Engineer: The target is a 4-oxalocrotonate tautomerase-like domain-containing protein from Alphaproteobacteria: MLRGSIASVNGGSAAAAGSERTAMPFIRVTTAGLETGSERITALQRGITALMAEVLGKRADLTAVLVEPAPAGGWSVGGVAVTPAAHLEARVTLGTNSAEEKARFVAAAHDLLARTLPGPLPLATYVVVQEVPADGWGYGGVTQAQRAREAAARG

The starting design is a 64-residue minibinder: DDDDDDFDVYEIAKAFIKIYKRDGKDPEKSEYFQRIFKSLLEELEKVPDNDQIKELKKIIKKLI

A model of the two together, with the target as the first chain:
């Protein structure tokens, strides 16, 4: 575990593990004040896909982004109703990104939200990188842990 | 504001060109990049031209 990560800074096993680590992110963005069907939704989805690829090293072609509206009147900061507003949750596999990469993502994703929503966002706009253990999620009906085991068994 | 919209599509398109330079040699991803660049080009055609936008569209047209 630790030896492999430390010893294989640039190694080929890291490339295979990197393929598993870079395979799938899922991102949920909840918005207030963003019109359904807006071209801003498409821009947000593509901007997030680009950030996942450029900053967190994920495959763009497997990045799933869901943008959904908050319920009417359902958003407050400090007990006061706000609009526009946004929240972004990016799910990635635990251990596949450094603290520096995550910090850059939090900043870049906030900037993307601020540019894309139709007005200033409150300071209390949260971006979350949710790191999920490899055995706790997957795509195509297969966990990330099982994909890693299958990759290791192929030889 | 139109400037905000122009900035968004311009920056997005630049980002996908960088992603393509990294990943675009993989033939399994060829259809994906064709789709995204055609869509980005359509959006860029709606933006007022300047030298940067013209050059970006020229680059993208070579990729699709």
């Amino acid at each position: 575990m630790l030896r492999g990560s430390i010893a294989s800074v640039n190694g080929g096993s890291a490339a295979a593990a990197g393929s598993e680590r870079t395979a799938m992110p899922f991102i949920r963005v909840t918005t207030a004040g963003l019109e359904t069907g807006s071209e801003r939704i498409t821009a947000l989805q593509r901007g997030i896909t680009a950030l996942m690829a450029e900053v967190l090293g994920k495959r763009a072609d497997l990045t799933a982004v869901l943008v959904e509206p908050a319920p009417a009147g359902g958003w407050s900061v400090g007990g006061v109703a706000v609009t526009p507003a946004a929240h972004l949750e990016a799910r990635v596999t635990l251990g596949t990104n450094s603290a520096e990469e995550k910090a850059r993502f939090v900043a870049a994703a906030h900037d993307l939200l601020a540019r894309t929503l139709p007005g200033p966002l409150p300071l209390a706009t949260y971006v979350v990188v949710q790191e999920v253990p490899a055995d706790g999620w997957g795509y195509g009906g297969v966990t990330q842990a099982q994909r890693a085991r299958e990759a290791a068994a192929r030889g | 504001d139109d400037d905000d919209d122009d900035f968004d599509v311009y920056e997005i398109a630049k980002a996908f060109i960088k992603i393509y330079k990294r990943d675009g040699k993989d033939p399994e991803k060829s259809e994906y990049f064709q789709r995204i660049f055609k869509s980005l080009l359509e959006e860029l055609e709606k933006v007022p031209d300047n030298d940067q936008i013209k050059e970006l569209k020229k680059i993208i047209k070579k990729l699709i």

How does it sit?

Analyst: Every structure and effect here comes from computational prediction, not measurement. The binder's first helix lays Ile12, Phe16 and Ile19 along the target helix spanning Ala43 to Glu54. Its second helix sets Tyr32 against target loop residues Ala60 and Asp61, and Ile36 and Ser39 against target Arg46. This design is our initial template, the best so far, against which mutants are compared.

Engineer: Binder Phe7 grazes target Arg115, Ile12 rests on target Ala43, Ala15 grazes target Ala50 and Glu54, and Arg22 hydrogen-bonds to the target's Ala53 backbone. Do Phe7→Pro, Ile12→Ala, Ala15→Val and Arg22→Gln make the binder stickier?

Analyst: No, less sticky in the prediction, with no reliable placement. Lost bulk at 12 or reach at 22 could matter, but the changes can't be separated.

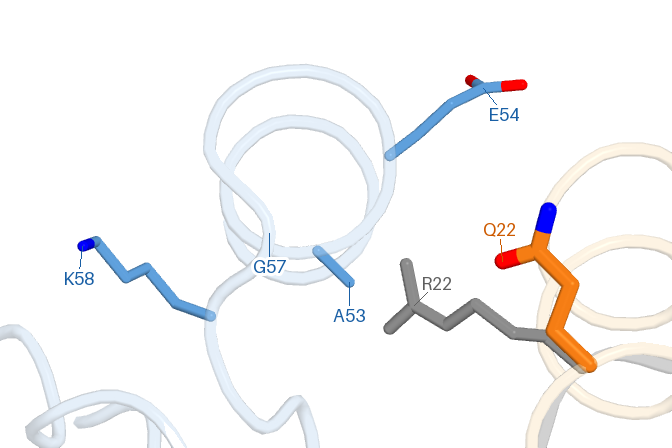
Arg22→Gln near target Ala53 and Lys58, with the old side chain gray, the new one orange and target residues blue. The close-ups each come from a single predicted structure, whose polar contacts are dashed; the text counts only contacts that most of the models share.

Engineer: Binder Asp8 brushes target Arg115, Phe16 covers target Arg46, Thr49 and Ala50, Arg22 holds target Ala53, and Glu43 lies near the like-charged target Glu39. Do Asp8→Val, Phe16→Gln, Arg22→Ala and Glu43→Lys strengthen or weaken the complex?

Analyst: They're predicted to weaken it, leaving the docking uncertain. Replacing a central ring with a polar amide is one plausible cause.

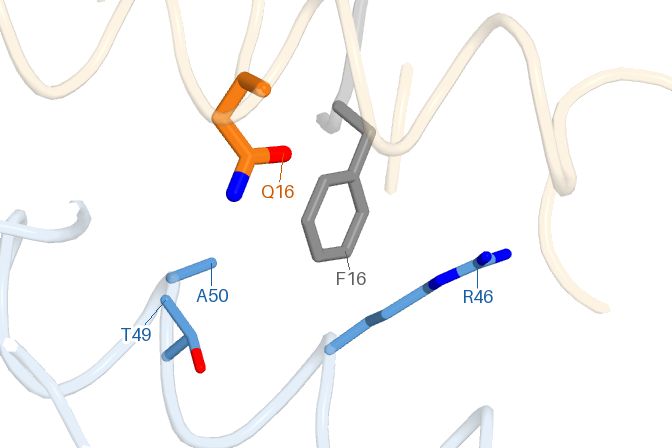
Phe16→Gln beside target Arg46, Thr49 and Ala50.

Engineer: Should I prioritize Phe16→Met alone, on that same patch?

Analyst: No, predicted binding falls, and no clear binding mode emerges. Methionine is hydrophobic too, so the patch probably needs the ring's broad, rigid shape.

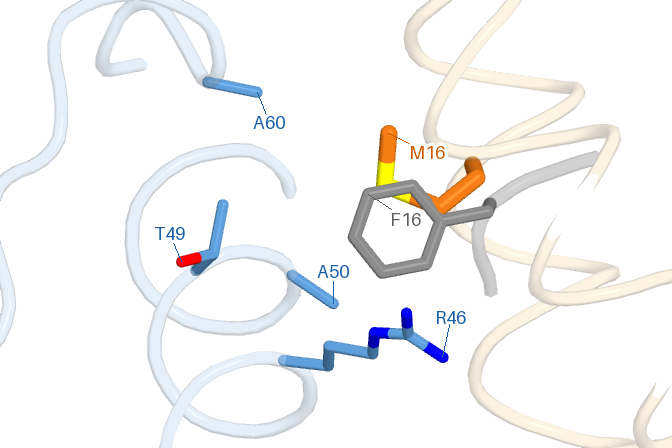
Phe16→Met beside target Arg46, Thr49 and Ala50.

Engineer: Binder Ile12 sits on target Ala43, and Ala15 skims target Ala50 and Glu54. Do Ile12→Pro and Ala15→Lys make it stickier?

Analyst: No, it's modelled as less sticky, without a dependable pose. Proline may disrupt the helix, or lysine may crowd the interface.

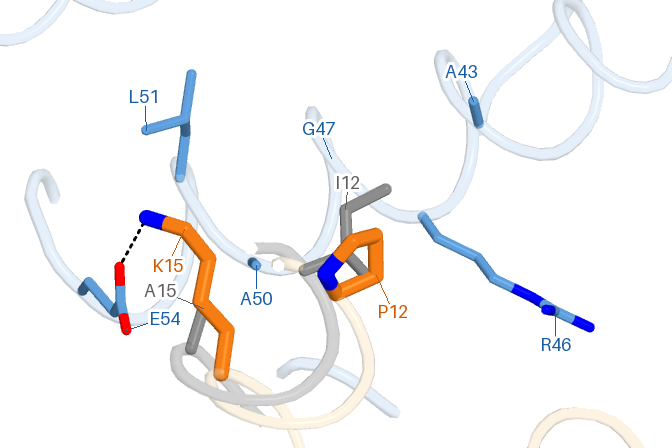
Ile12→Pro and Ala15→Lys facing target Ala43, Ala50 and Glu54.

Engineer: Binder Phe7 and Asp8 brush target Arg115, Lys18 forms a salt bridge with target Glu54, and Ile19 lies on target Ala50, Ala53 and Glu54. What do Phe7→Tyr, Asp8→Met, Lys18→Tyr and Ile19→Tyr do to the complex?

Analyst: They weaken the predicted complex, and its arrangement becomes uncertain. Tyr18 gives up the charge, and Tyr19 may be too bulky for its spot.

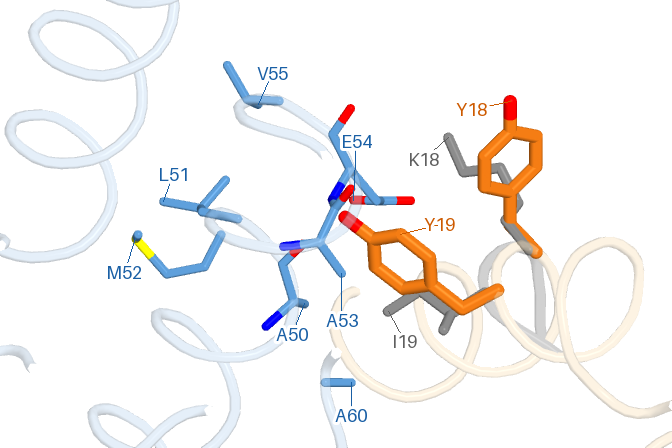
Lys18→Tyr and Ile19→Tyr, overlaid on the earlier pose, near target Ala50, Ala53 and Glu54.

Engineer: Should I prioritize Phe7→Glu alone, where the ring just grazes target Arg115?

Analyst: No particular reason; predicted binding is about unchanged, so the template stays. Glu7 finds no lasting partner, and the ring apparently contributes little here.

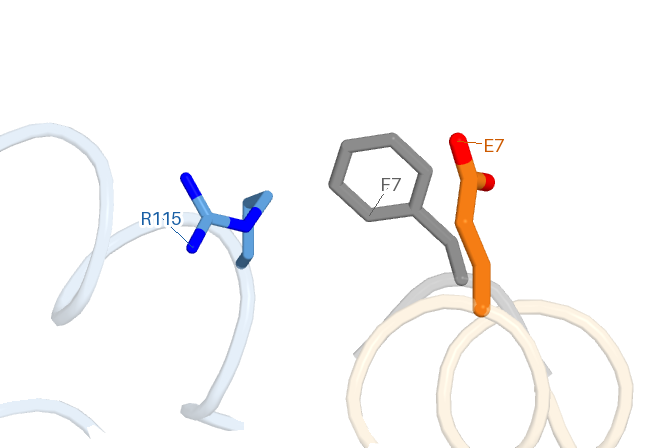
Phe7→Glu near target Arg115.

Engineer: Binder Ile36 leans on target Arg46. Does Ile36→Tyr make it stickier?

Analyst: No, less sticky as computed, with no trustworthy pose. A large, rigid ring may not fit beside that arginine.

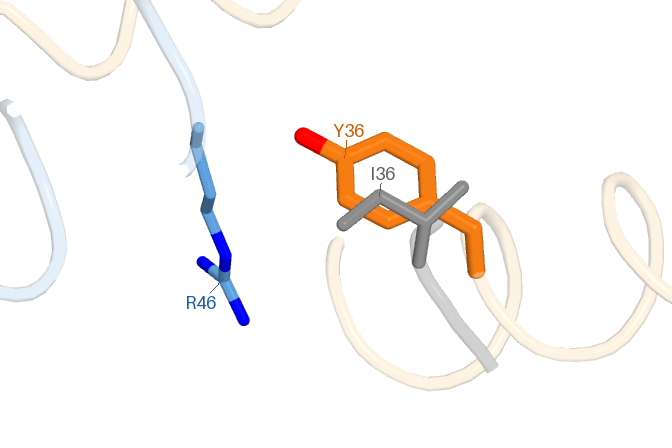
Ile36→Tyr beside target Arg46.

Engineer: Binder Lys18 pairs with target Glu54, and Ile36 contacts target Arg46. Do Lys18→Arg and Ile36→Met strengthen or weaken the complex?

Analyst: They strengthen it greatly in the prediction, and this mutant becomes the template. Arg18 keeps the salt bridge and also lies against Glu54, while Met36 stays on Arg46. Binder Ile12 now reaches Arg46 too, and Lys29 meets target Arg59. Arginine's broad charged tip and methionine's flexibility may both improve the fit, but neither is tested alone.

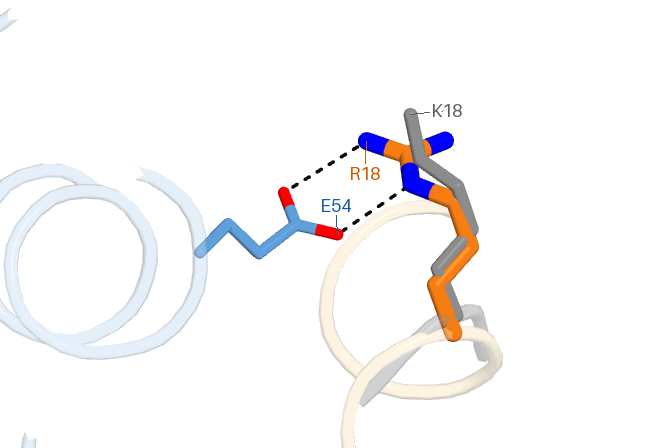
Lys18→Arg beside target Glu54.

Engineer: Binder Tyr32 covers target Ala60 and Asp61. Should I prioritize Tyr32→Ile?

Analyst: No, predicted binding falls sharply. Ile32 keeps only Asp61, and binder Ile12, Arg18 and Met36 each lose packing, though Leu40 gains target Arg46. The ring seems to help seat the whole binder.

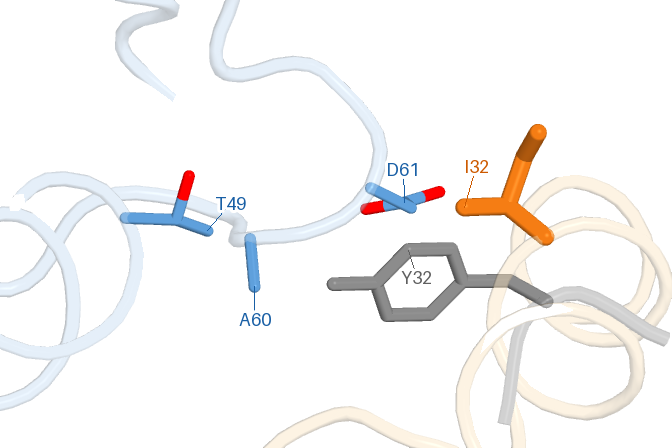
Tyr32→Ile near target Thr49, Ala60 and Asp61.

Engineer: Binder Lys29 touches target Asp61 and Arg59, placing two positive charges close together. Does Lys29→Met make it stickier?

Analyst: Yes, it's predicted to be stickier, and becomes the template. Met29 still rests on Asp61, and neighbouring binder Glu28 gains a salt bridge with Arg59. The likely benefit is removing repulsion while keeping a long side chain for packing.

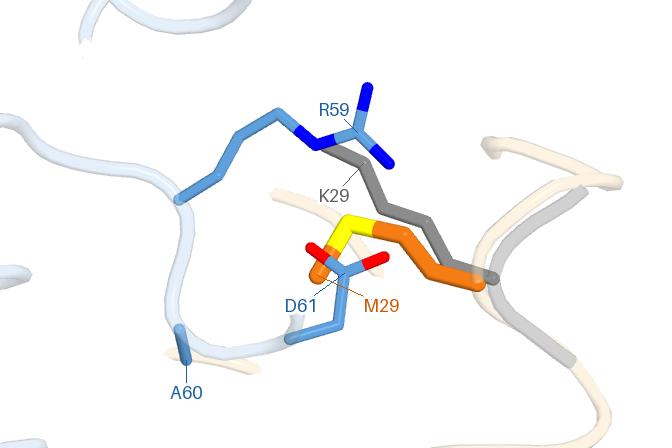
Lys29→Met beside target Arg59 and Asp61.

Engineer: Binder Met29 rests on target Asp61, while Asp51, in the third helix, has no regular contact. Do Met29→Tyr and Asp51→Glu strengthen or weaken the complex?

Analyst: The model has them weakening it. Tyr29 keeps Asp61 and adds packing and a hydrogen bond with target Arg59, while Glu51 stays clear. Binder Glu43 comes near target Glu39, which may be unfavourable, but the contacts don't clearly explain the loss.

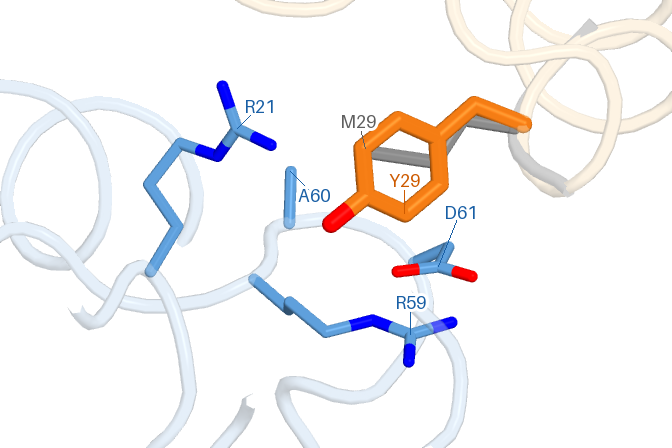
Met29→Tyr near target Arg59 and Asp61.

Engineer: Binder Ala15 lightly touches target Ala50 and Glu54. Should I prioritize Ala15→Gly?

Analyst: No, expected binding drops. Gly15 only grazes Glu54. Glycine probably leaves a small gap and makes the helix less stable.

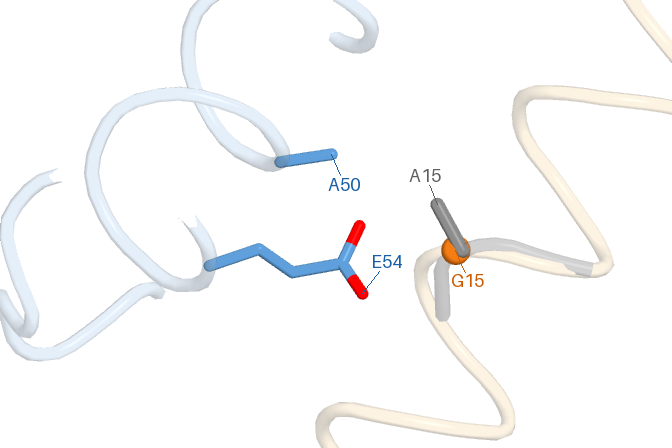
Ala15→Gly near target Ala50 and Glu54.

Engineer: Binder Asp8 now has no stable contact, and Tyr32 covers target Ala60 and Asp61. Do Asp8→Gly and Tyr32→Leu make it stickier?

Analyst: No, far less sticky in the prediction, with no credible placement. That fits a need for the ring at 32, though glycine may also loosen the first helix.

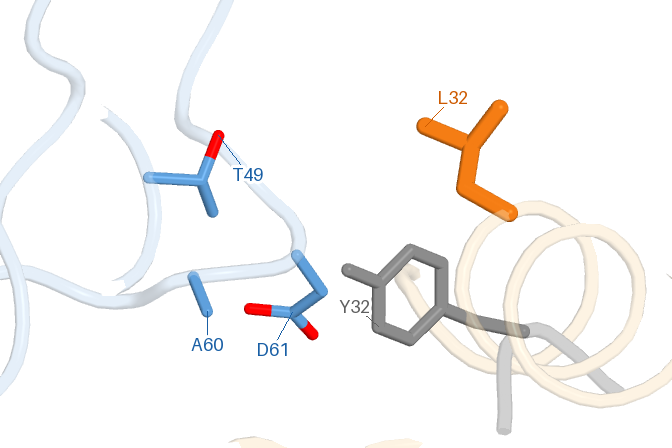
Tyr32→Leu near target Thr49, Ala60 and Asp61.

Engineer: In this template, binder Phe7 lies on target Arg115 and Thr116, Asp8 is free, Arg18 pairs with target Glu54, and Glu43 brushes target Arg46. Do Phe7→Glu, Asp8→Trp, Arg18→Tyr and Glu43→Gln strengthen or weaken the complex?

Analyst: They're predicted to weaken it greatly. Glu7 loses contact, but Trp8 spreads over target Ala43, Leu112, Arg115 and Thr116. Gln43 hydrogen-bonds to Arg46, and Tyr18 touches Glu54 and bonds to the target's Asn10 backbone. These additions may not repay the lost salt bridge, and binder Asp5 also nears the like-charged target Glu39.

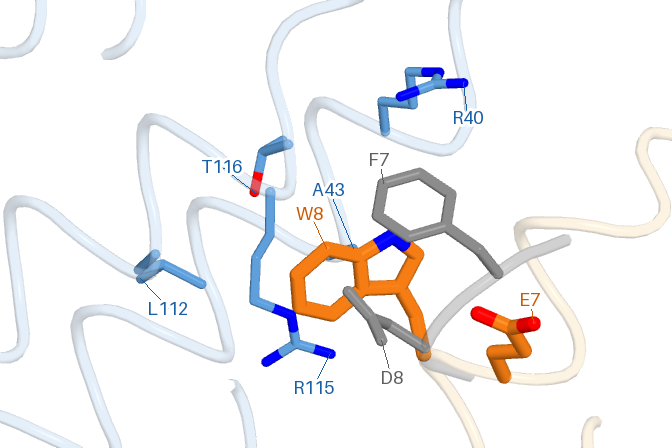
Phe7→Glu and Asp8→Trp near target Ala43, Leu112, Arg115 and Thr116.

Engineer: Binder Phe16 covers target Arg46, Thr49 and Ala50, and Tyr32 covers target Ala60 and Asp61. Should I prioritize Phe16→Thr with Tyr32→Asn?

Analyst: No, computed binding falls steeply, and the pose is unresolved. Small polar residues presumably can't replace the packing of both rings.

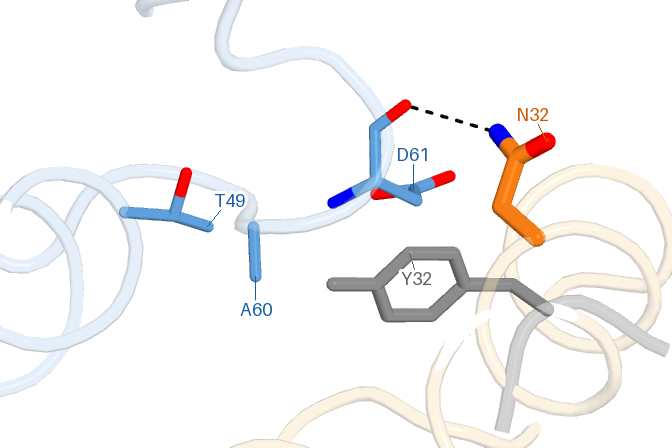
Tyr32→Asn near target Thr49, Ala60 and Asp61.

Engineer: Binder Phe7 lies on target Arg115 and Thr116, Asp8 is free, Ala15 skims target Ala50 and Glu54, and Tyr32 covers target Ala60 and Asp61. Do Phe7→Glu, Asp8→Leu, Ala15→Ser and Tyr32→Phe make it stickier?

Analyst: Yes, stickier in the prediction, so all four enter the template. Glu7 only brushes Arg115, but binder Glu11 gains a salt bridge to it. Leu8 settles on target Ala43, Ile12 reaches target Gly47, and Ser15 hydrogen-bonds to Glu54. Phe32 keeps the loop contacts, suggesting the hydroxyl is dispensable. The added packing and polar bonds may explain the gain, but no single change can take credit.

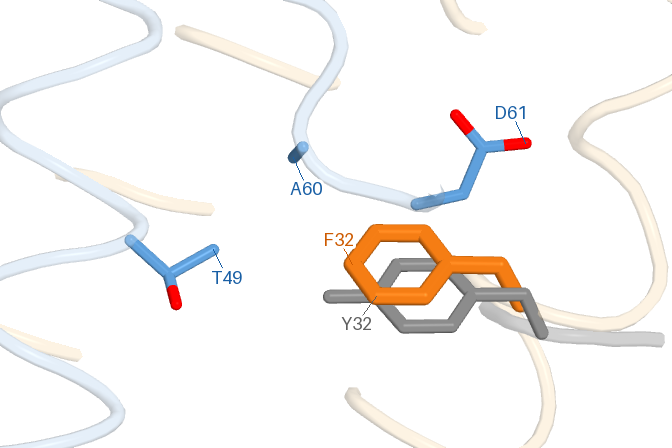
Tyr32→Phe near target Thr49, Ala60 and Asp61.

Engineer: Binder Phe32 sits on target Ala60 and Asp61, and Glu43 is again near target Glu39. Do Phe32→His and Glu43→Ala strengthen or weaken the complex?

Analyst: They weaken the modelled complex substantially. His32 touches the same residues, and Ala43 grazes target Arg46. Binder Met36 loses Arg46, although Ser39 gains a backbone hydrogen bond with it and Leu8 reaches target Leu112. A smaller, more polar ring may seat poorly, but the change at 43 could contribute.

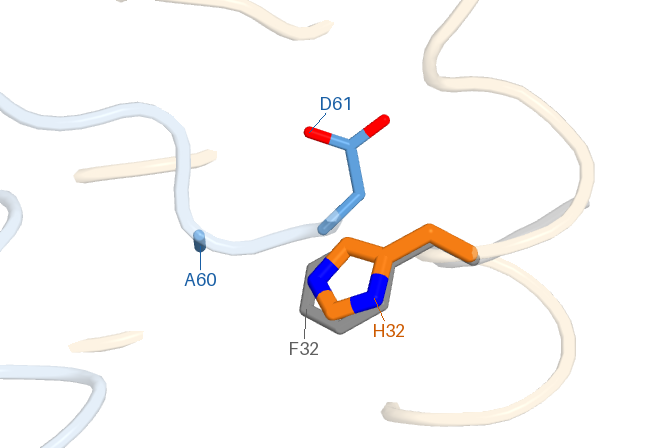
Phe32→His beside target Ala60 and Asp61.

Engineer: Binder Asp4 and Asp23 have no steady partners, Phe16 covers target Arg46, Thr49 and Ala50, and Arg22 bonds to the backbone of target Ala53 and Lys58. Should I prioritize Asp4→Ile, Phe16→Leu, Arg22→Leu and Asp23→Gly?

Analyst: No, predicted binding falls a long way, and the binder shifts. Ile4 meets target Arg40, which loses its salt bridge with binder Asp5. Leu16 misses Thr49, Leu22 and Gly23 hold nothing, and binder Arg18 and Met36 lose packing. Losing both the ring and the backbone bonds probably unseats it.

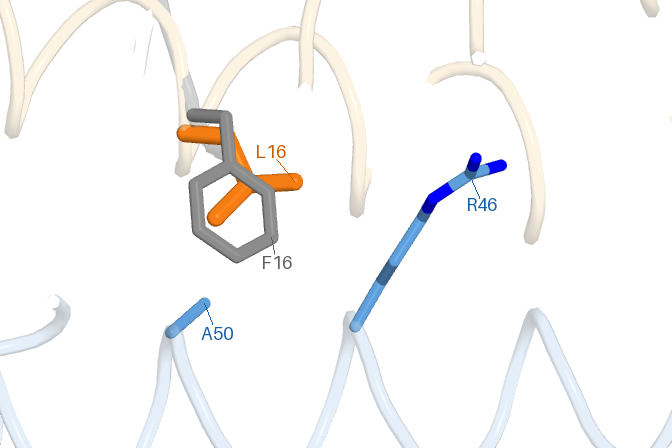
Phe16→Leu near target Arg46 and Ala50, with the old binder overlaid on the new pose.

Engineer: Which design comes out best, and what does this target want?

Analyst: The template carrying Phe7→Glu, Asp8→Leu, Ala15→Ser, Lys18→Arg, Lys29→Met, Tyr32→Phe and Ile36→Met has a confidently predicted interface and ranks far above the start: DDDDDDELVYEIAKSFIRIYKRDGKDPEMSEFFQRMFKSLLEELEKVPDNDQIKELKKIIKKLI

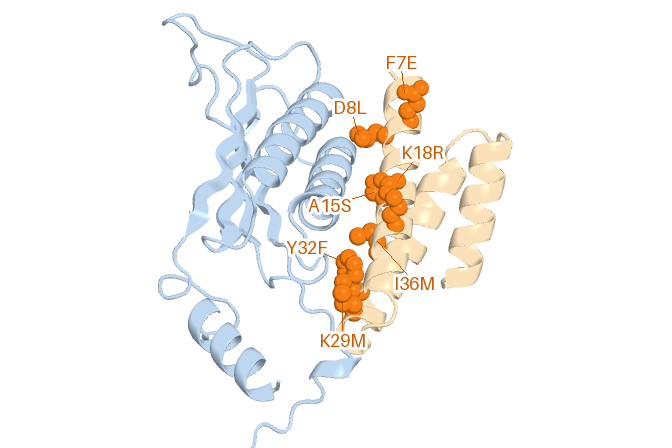
The final complex, with the target pale blue, the binder pale orange and side chains that differ from the start as orange spheres.

Analyst: The predictions favor two aromatic anchors on the binder: Phe16 over target Arg46, Thr49 and Ala50, and Phe or Tyr at 32 over target Ala60 and Asp61. Around them, they favor aliphatic residues at 8, 12 and 19 along the target helix, Met36 against target Arg46, and uncharged Met29 by the loop.

At the polar edges, the favored binder offers Arg18 and Ser15 to target Glu54, Arg22 to the backbone of target Ala53 and Lys58, and Ser39 to target Arg46. Its Asp5, Glu11 and Glu28 pair with target Arg40, Arg115 and Arg59, respectively. Many of these preferences rest on grouped changes or contacts alone.

The predictions argue most clearly against replacing Phe16, losing the six-membered ring at 32, or placing tyrosine at 36, glycine at 15 or lysine at 29. They also warn against judging by added contacts, since mutants that gain them can still rank lower.